Designing a minibinder against Nocardioides IscA

Target, the Fe-S cluster assembly iron-binding protein IscA: MLTLTENARDILRKVPHQPELGPGAGLRISRSQAGDGVFLTSLTHAPRRGDEVLDDDGARVFLGPLAAERYDGGRLDARTDPQGRIEFVVRRAS

Starting 90-residue minibinder: SKEEEIRRLREEFFRLAREFRENPERRVEIARKMAEALVKRAKLAGSSKEEYALQRLILNSIAEKEVGKDPKEREEIGEALRKAFEKYAQ

Predicted structure:
Amino acid sequence: MLTLTENARDILRKVPHQPELGPGAGLRISRSQAGDGVFLTSLTHAPRRGDEVLDDDGARVFLGPLAAERYDGGRLDARTDPQGRIEFVVRRAS
Amino acid sequence: SKEEEIRRLREEFFRLAREFRENPERRVEIARKMAEALVKRAKLAGSSKEEYALQRLILNSIAEKEVGKDPKEREEIGEALRKAFEKYAQ
Repeated sequence: MLTLTENARDILRKVPHQPELGPGAGLRISRSQAGDGVFLTSLTHAPRRGDEVLDDDGARVFLGPLAAERYDGGRLDARTDPQGRIEFVVRRAS
Repeated sequence: SKEEEIRRLREEFFRLAREFRENPERRVEIARKMAEALVKRAKLAGSSKEEYALQRLILNSIAEKEVGKDPKEREEIGEALRKAFEKYAQ
């Protein structure tokens, strides 16, 4: 099961309160369809059919089937750089 | 008032998001305007770095949803956003 750091949880709990997104919104993690092996993140209004849904006290993450397999046991963190860009990173739990 | 202008800029951002979806031929222009409204609002509201970063992520998510996988259009939108953030973040 994927877990969230405090930073990721704090940011993602704000997502359902954004008028542009709505109360069911969360971070979706899925495999790129470009055949490059890359996993993508984006904010979405709702999970897609078949997604694994995590809800950590209002912080919602939607895992496409390949992401759910790939990141099982991982820890999702969120980092903000000095320019105000946010990046989501999954690390193995240690 | 300051609060009224912050609300106006938020409403403008929301309106521009709809225009972005509905006007594929103007996406670079509209994306720039969205970024400008976002930066102005963040400055007026005194937004934290984390709140500003969240708003930028929302903008990027809107753009990604509508633009799809066209690499050229994605690059042009990204360039417009980068320029707007550089120009108005100073």

The site on the target comprised a helix (I11, K14, V15), the following loop (Q18 to L21), strand segments T41 to L43 and G84 to F88, and nearby loop residues. The binder met it mainly through helix 3, with help from helix 1. All structures and binding effects here were computed, not measured, and reflect a prediction model's judgment of the interface. Substitutions are always in the binder, and target residues are labelled as such. Each candidate was compared with the baseline, the best design up to that point.

K49→E/I58→M/K69→L lowered predicted affinity. M58 kept the isoleucine's contacts with target Q18, E20 and L21, but E49 gave up the lysine's packing on target T80 and P82, and binder Y52 and A53 left target G84. That end of helix 3 may have loosened, though no substitution was isolated.

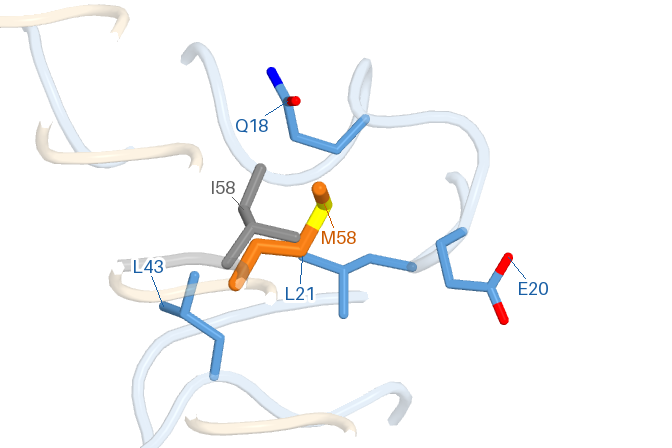
I58→M beside target Q18, E20, L21 and L43, with the old side chain gray, the new one orange and target residues blue. These views use one predicted model apiece and draw its polar contacts as dashes; only those that persist from model to model count as bonds in the text.

K49→F/I58→G/S61→G was expected to be a much weaker binder, and could not be placed reliably on the target. The glycines removed side chains that had rested on the target's Q18 to L21 loop and L43, and glycine also tends to destabilize helices.

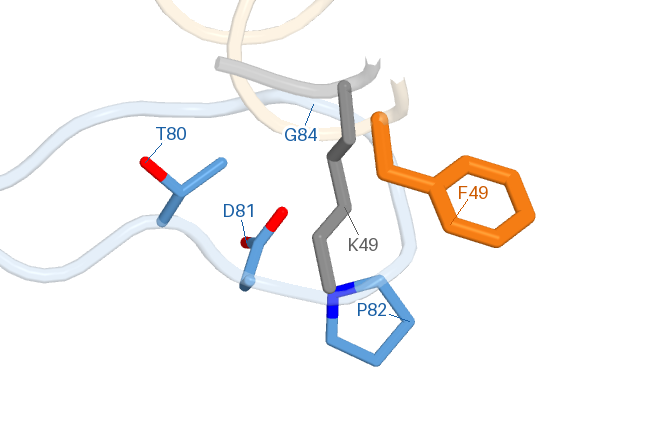
K49→F laid onto the earlier design's pose, near target T80, D81, P82 and G84.

With L38→I/E51→D/L57→K, the modelled interface improved greatly, and this became the baseline. K57 preserved the leucine's packing on target L43, I86 and F88 while adding hydrogen bonds to target T41, including its backbone. Lysine's greasy stem and polar tip plausibly suited a hydrophobic patch with a polar rim. D51 formed a salt bridge with target K14, which E51 had only grazed, and binder R41 paired with target E20. I38 made no lasting contact. The credit could not be divided among the three.

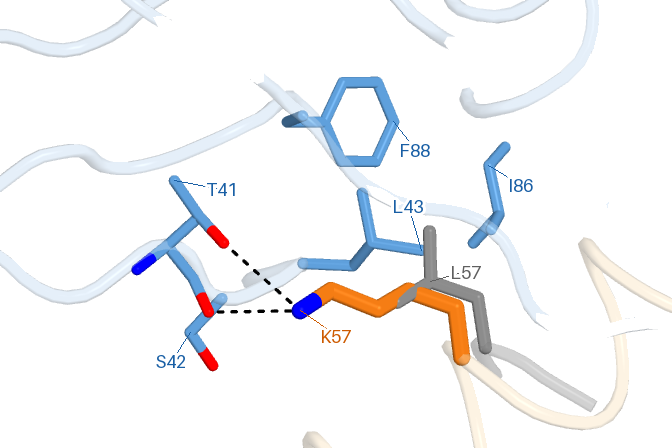
L57→K among target T41, S42, L43, I86 and F88.

R56→F sent predicted affinity sharply down. The arginine had hydrogen-bonded to the backbone of target Q83 and lain against target G84 and R85. Phenylalanine held none of these contacts, so reach and hydrogen bonding apparently outweighed any repulsion between the arginines.

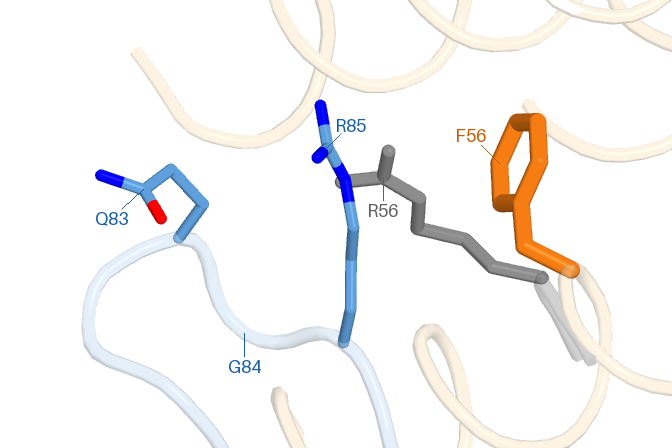
R56→F near target Q83, G84 and R85.

S61→N gave a weaker predicted binder. Asparagine kept the hydrogen bond to the backbone of target L43 but stopped packing on that residue. Contacts also shifted farther away, where binder D51 traded its salt bridge with target K14 for a hydrogen bond to target Q18.

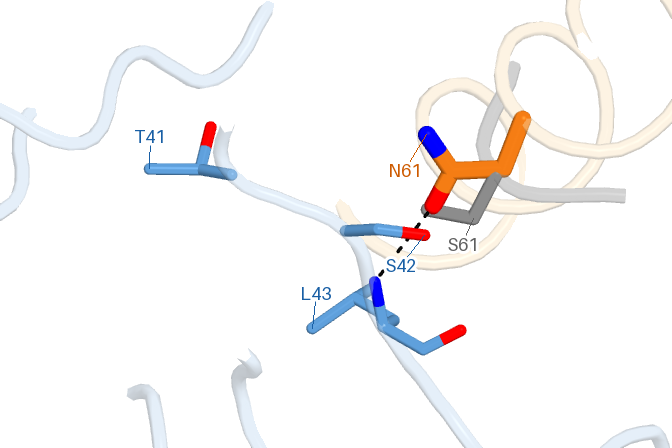
S61→N beside target T41, S42 and L43.

A17→R raised predicted affinity and was carried forward. Alanine in helix 1 had made no stable contact, whereas arginine reached the backbone of target E20 with a hydrogen bond. A long, positive donor seemed a reasonable match for this acidic loop.

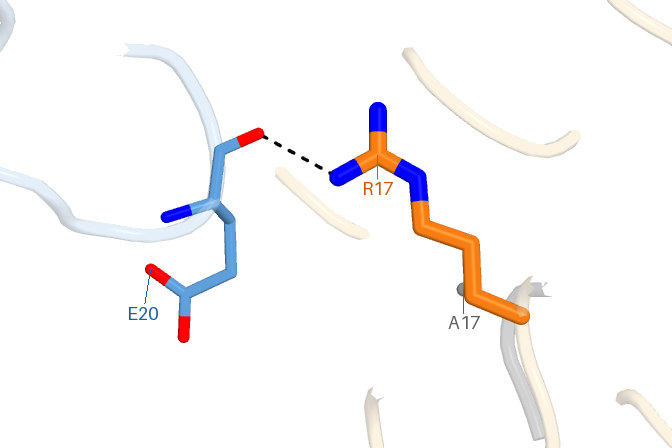
A17→R with target E20.

After A89→E, the modelled interface deteriorated. Neither residue at this helix 4 position engaged the target. Binder R10 lost a salt bridge with target E20, and binder R56 and K57 lost some packing, but the contacts did not reveal why a remote change would do that.

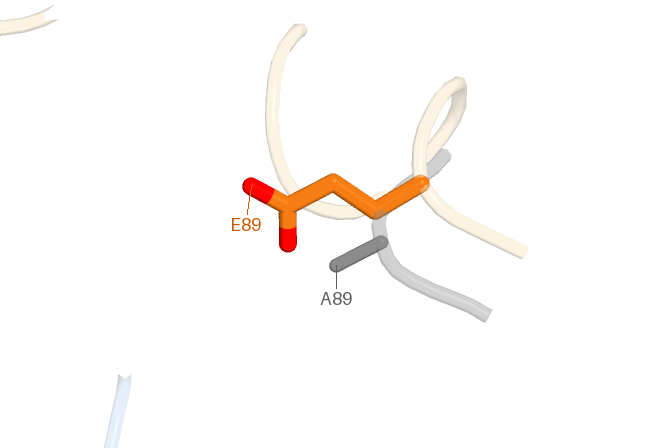
A89→E, with no target residue close enough to draw.

K57→L/S61→N/A63→L was expected to bind far more weakly. Leucine still covered target L43, I86 and F88, but could not make the lysine's hydrogen bonds to target T41. N61 kept the backbone bond to target L43, and L63 stayed out of the interface. Binder R17 and R41 also let go of target E20.

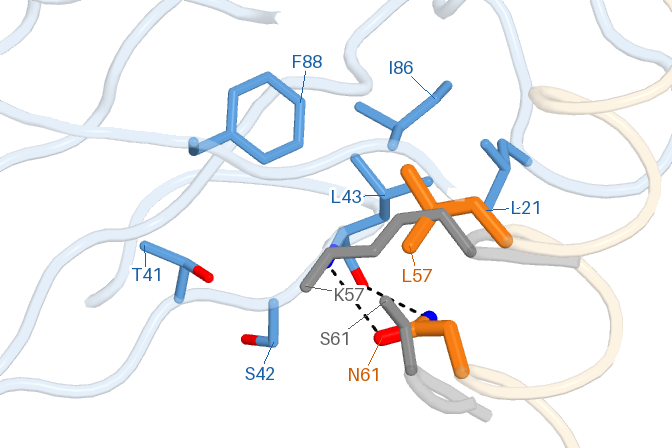
K57→L/S61→N near target T41, S42, L43, I86 and F88.

Predicted affinity also fell steeply with K57→L/S61→N/K65→S. The bonds to target T41 vanished again, as did binder E50's salt bridge with target K14, while K65 had only brushed target H45. Together these two candidates suggested that the polar tip at 57 mattered, although both also carried N61.

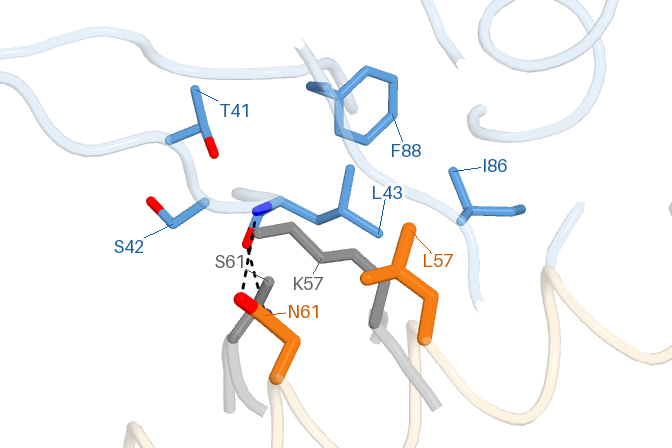
K57→L/S61→N beside target T41, S42, L43, I86 and F88.

K49→P/S61→N/A89→E improved the modelled interface and became the baseline, even though two of its substitutions had each been unfavorable alone. P49 and E89 made no lasting target contact, and N61 kept the backbone bond to target L43. Binder R10, I38 and R41 gained contacts with target P19 or E20, while the R10 and D51 salt bridges and the R17 hydrogen bond were lost. Proline near the start of helix 3 may have adjusted how the binder sat, but it was never tested separately.

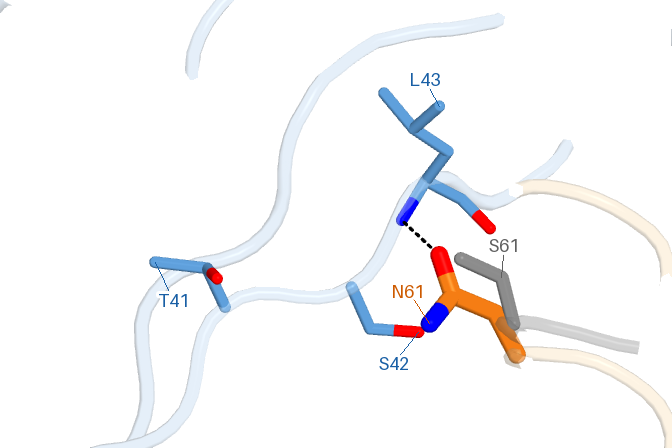
S61→N against target T41, S42 and L43.

D51→R made for a much weaker predicted binder. Aspartate had by now settled against target Q18 and hydrogen-bonded to it, whereas arginine hardly reached that residue. The new contacts with target P19 and E20 went too. A long cation was probably a poor fit so close to target K14.

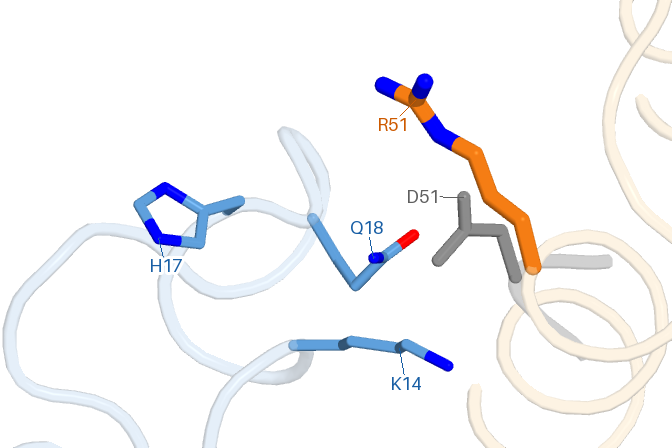
D51→R near target K14, H17 and Q18.

L54→F/Q55→R/K69→Q caused a large drop in predicted affinity and left no dependable pose. L54 had nestled among target I11, K14, V15, Q18 and I86, Q55 had hydrogen-bonded to target Q18, and K69 to the backbone of target Q33. Crowding by the larger residues at 54 and 55 was one possible cause.

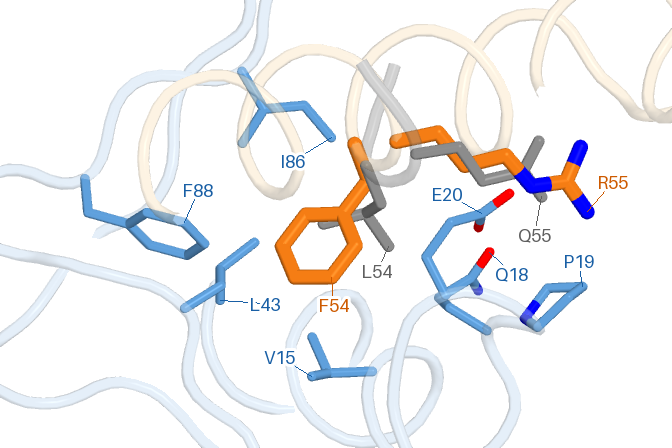
L54→F/Q55→R laid onto the earlier design's pose, near target V15, Q18, P19, E20 and I86.

The modelled interface deteriorated badly with R41→M/D51→N/N61→S, again with an uncertain placement. Methionine could not replace the arginine's salt bridge with target E20, and asparagine removed the charge next to target Q18. Serine at 61 had served in earlier baselines, making it the less likely culprit.

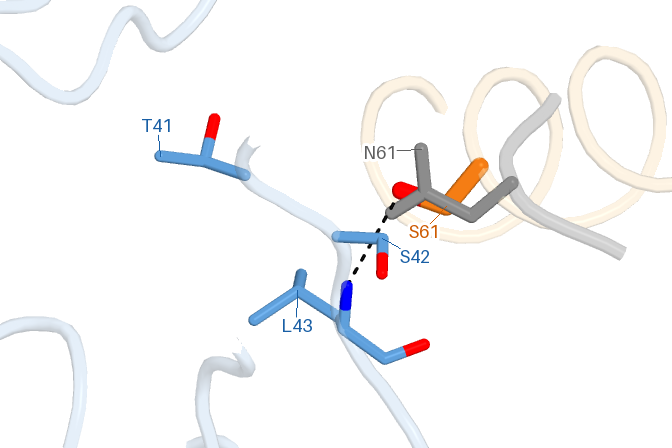
N61→S beside target T41, S42 and L43.

D51→L/L54→V/R82→K was likewise expected to be a far weaker binder, and no convincing pose emerged. Leucine at 51 could not hydrogen-bond to target Q18, and valine may have been too short to span the patch between target I11 and I86. Binder R82 had been only marginally in touch with target R85.

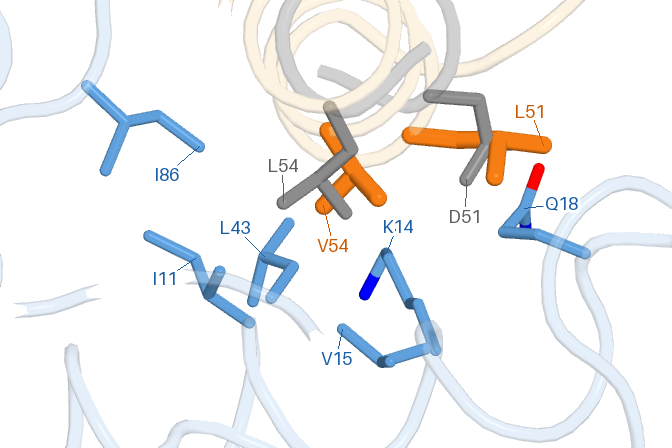
L54→V/D51→L among target I11, K14, V15, Q18 and I86.

R17→S reduced predicted affinity. The arginine only skimmed target E20 in this baseline, but serine lost even that, and binder F14 came off target P19. As with alanine earlier, a short side chain did less well, perhaps because the arginine's charge helped at a distance.

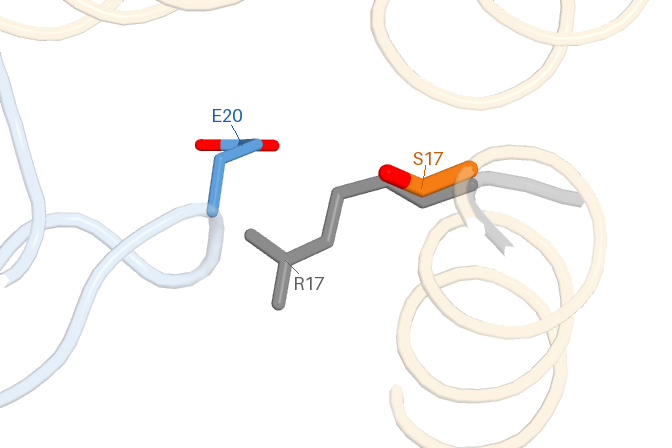
R17→S with target E20.

With E50→Q/D51→E/N61→S, predicted affinity fell. Q50 replaced a salt bridge to target K14 with a neutral hydrogen bond, and E51 lost hold of target Q18 despite keeping the charge, hinting that length mattered there. S61 regained packing on target L43, but binder R10, I38 and R41 gave up contacts with target P19 and E20.

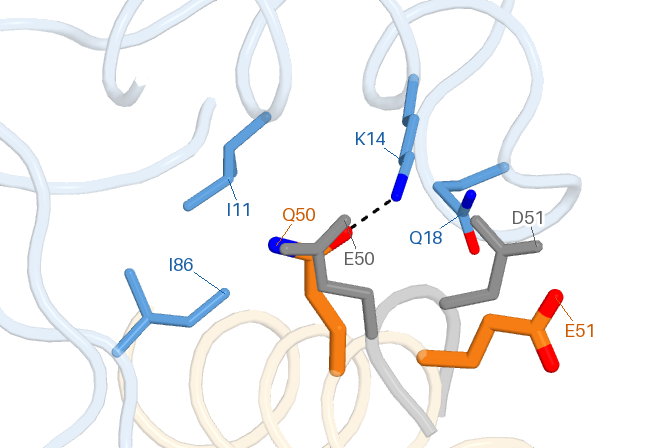
E50→Q/D51→E near target I11, K14, Q18 and I86.

R41→L/A53→E/L54→M was expected to bind much more weakly, and the binder shifted position. L41 touched target P19 and E20 without the salt bridge. E53 lost the alanine's contact with target I86, and M54 no longer reached target V15 or I86. Placing a charge by that hydrophobic patch may have contributed.

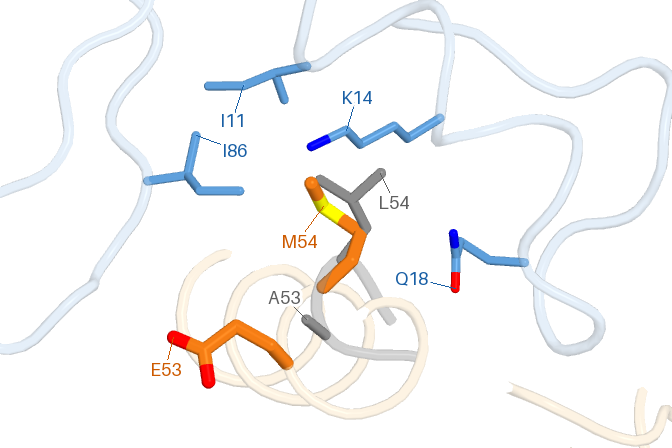
L54→M/A53→E with the old binder laid onto the new pose, near target I11, K14, Q18 and I86.

Q55→A alone brought a steep fall in predicted affinity. Glutamine had hydrogen-bonded to target Q18 and packed on target P19 and E20, while alanine scarcely met the loop. Binder D51 and L54 lost packing as well, suggesting that Q55 helped seat its neighbors.

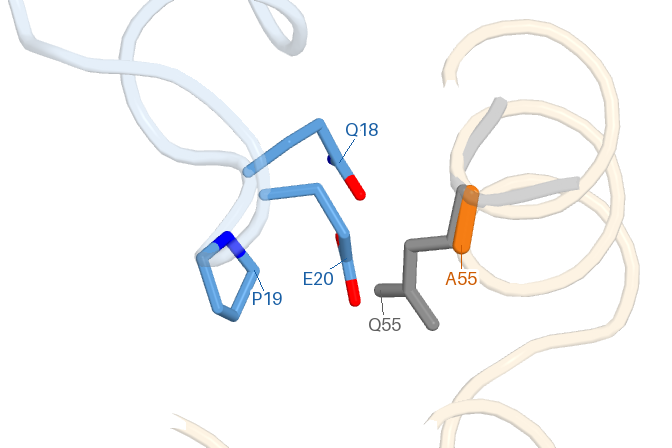
Q55→A beside target Q18, P19 and E20.

The best design overall carried A17→R/L38→I/K49→P/E51→D/L57→K/S61→N/A89→E. It had a confidently modelled interface and was expected to be a much stronger binder than the starting design.

Final sequence: SKEEEIRRLREEFFRLRREFRENPERRVEIARKMAEAIVKRAKLAGSSPEDYALQRKILNNIAEKEVGKDPKEREEIGEALRKAFEKYEQ

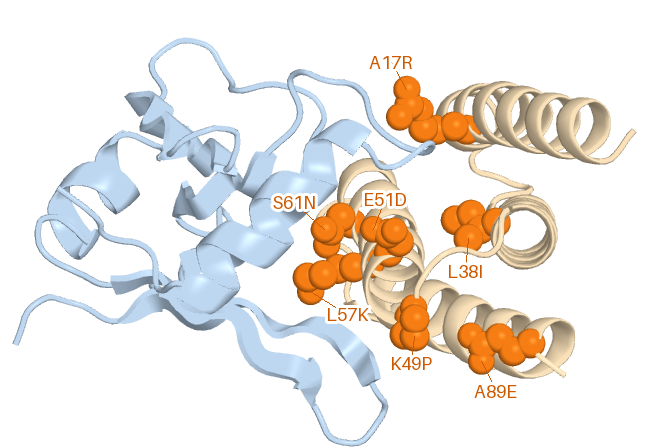
The whole final complex, with the target pale blue, the binder pale orange and side chains that differ from the start as orange spheres.

The predictions favored a hydrophobic core on helix 3 edged with well-placed polar groups. That meant a small A53 against target I86, leucine at 54 across target I11, V15 and I86, and I58 between the target's Q18 to L21 loop and L43. At 57 they favored lysine, which packed on target L43 and F88 and in the final model hydrogen-bonded to the backbone of target I86. Either serine or asparagine at 61 could bond to the backbone of target L43, with the preference depending on context.

Around that core, the predictions favored a short acid at 51 and glutamine at 55 for target Q18, an acid at 50 for target K14, and arginines at 10, 17 and 41 near target P19 and E20, alongside packing from binder F13, F14 and I38. The clearest things to avoid, each tested alone, were arginine at 51, alanine at 55, phenylalanine in place of R56, and a short side chain at 17. Resizing L54, removing the charge at 41, returning 57 to leucine and putting glycines in helix 3 were also disfavored, though only ever tested alongside other substitutions.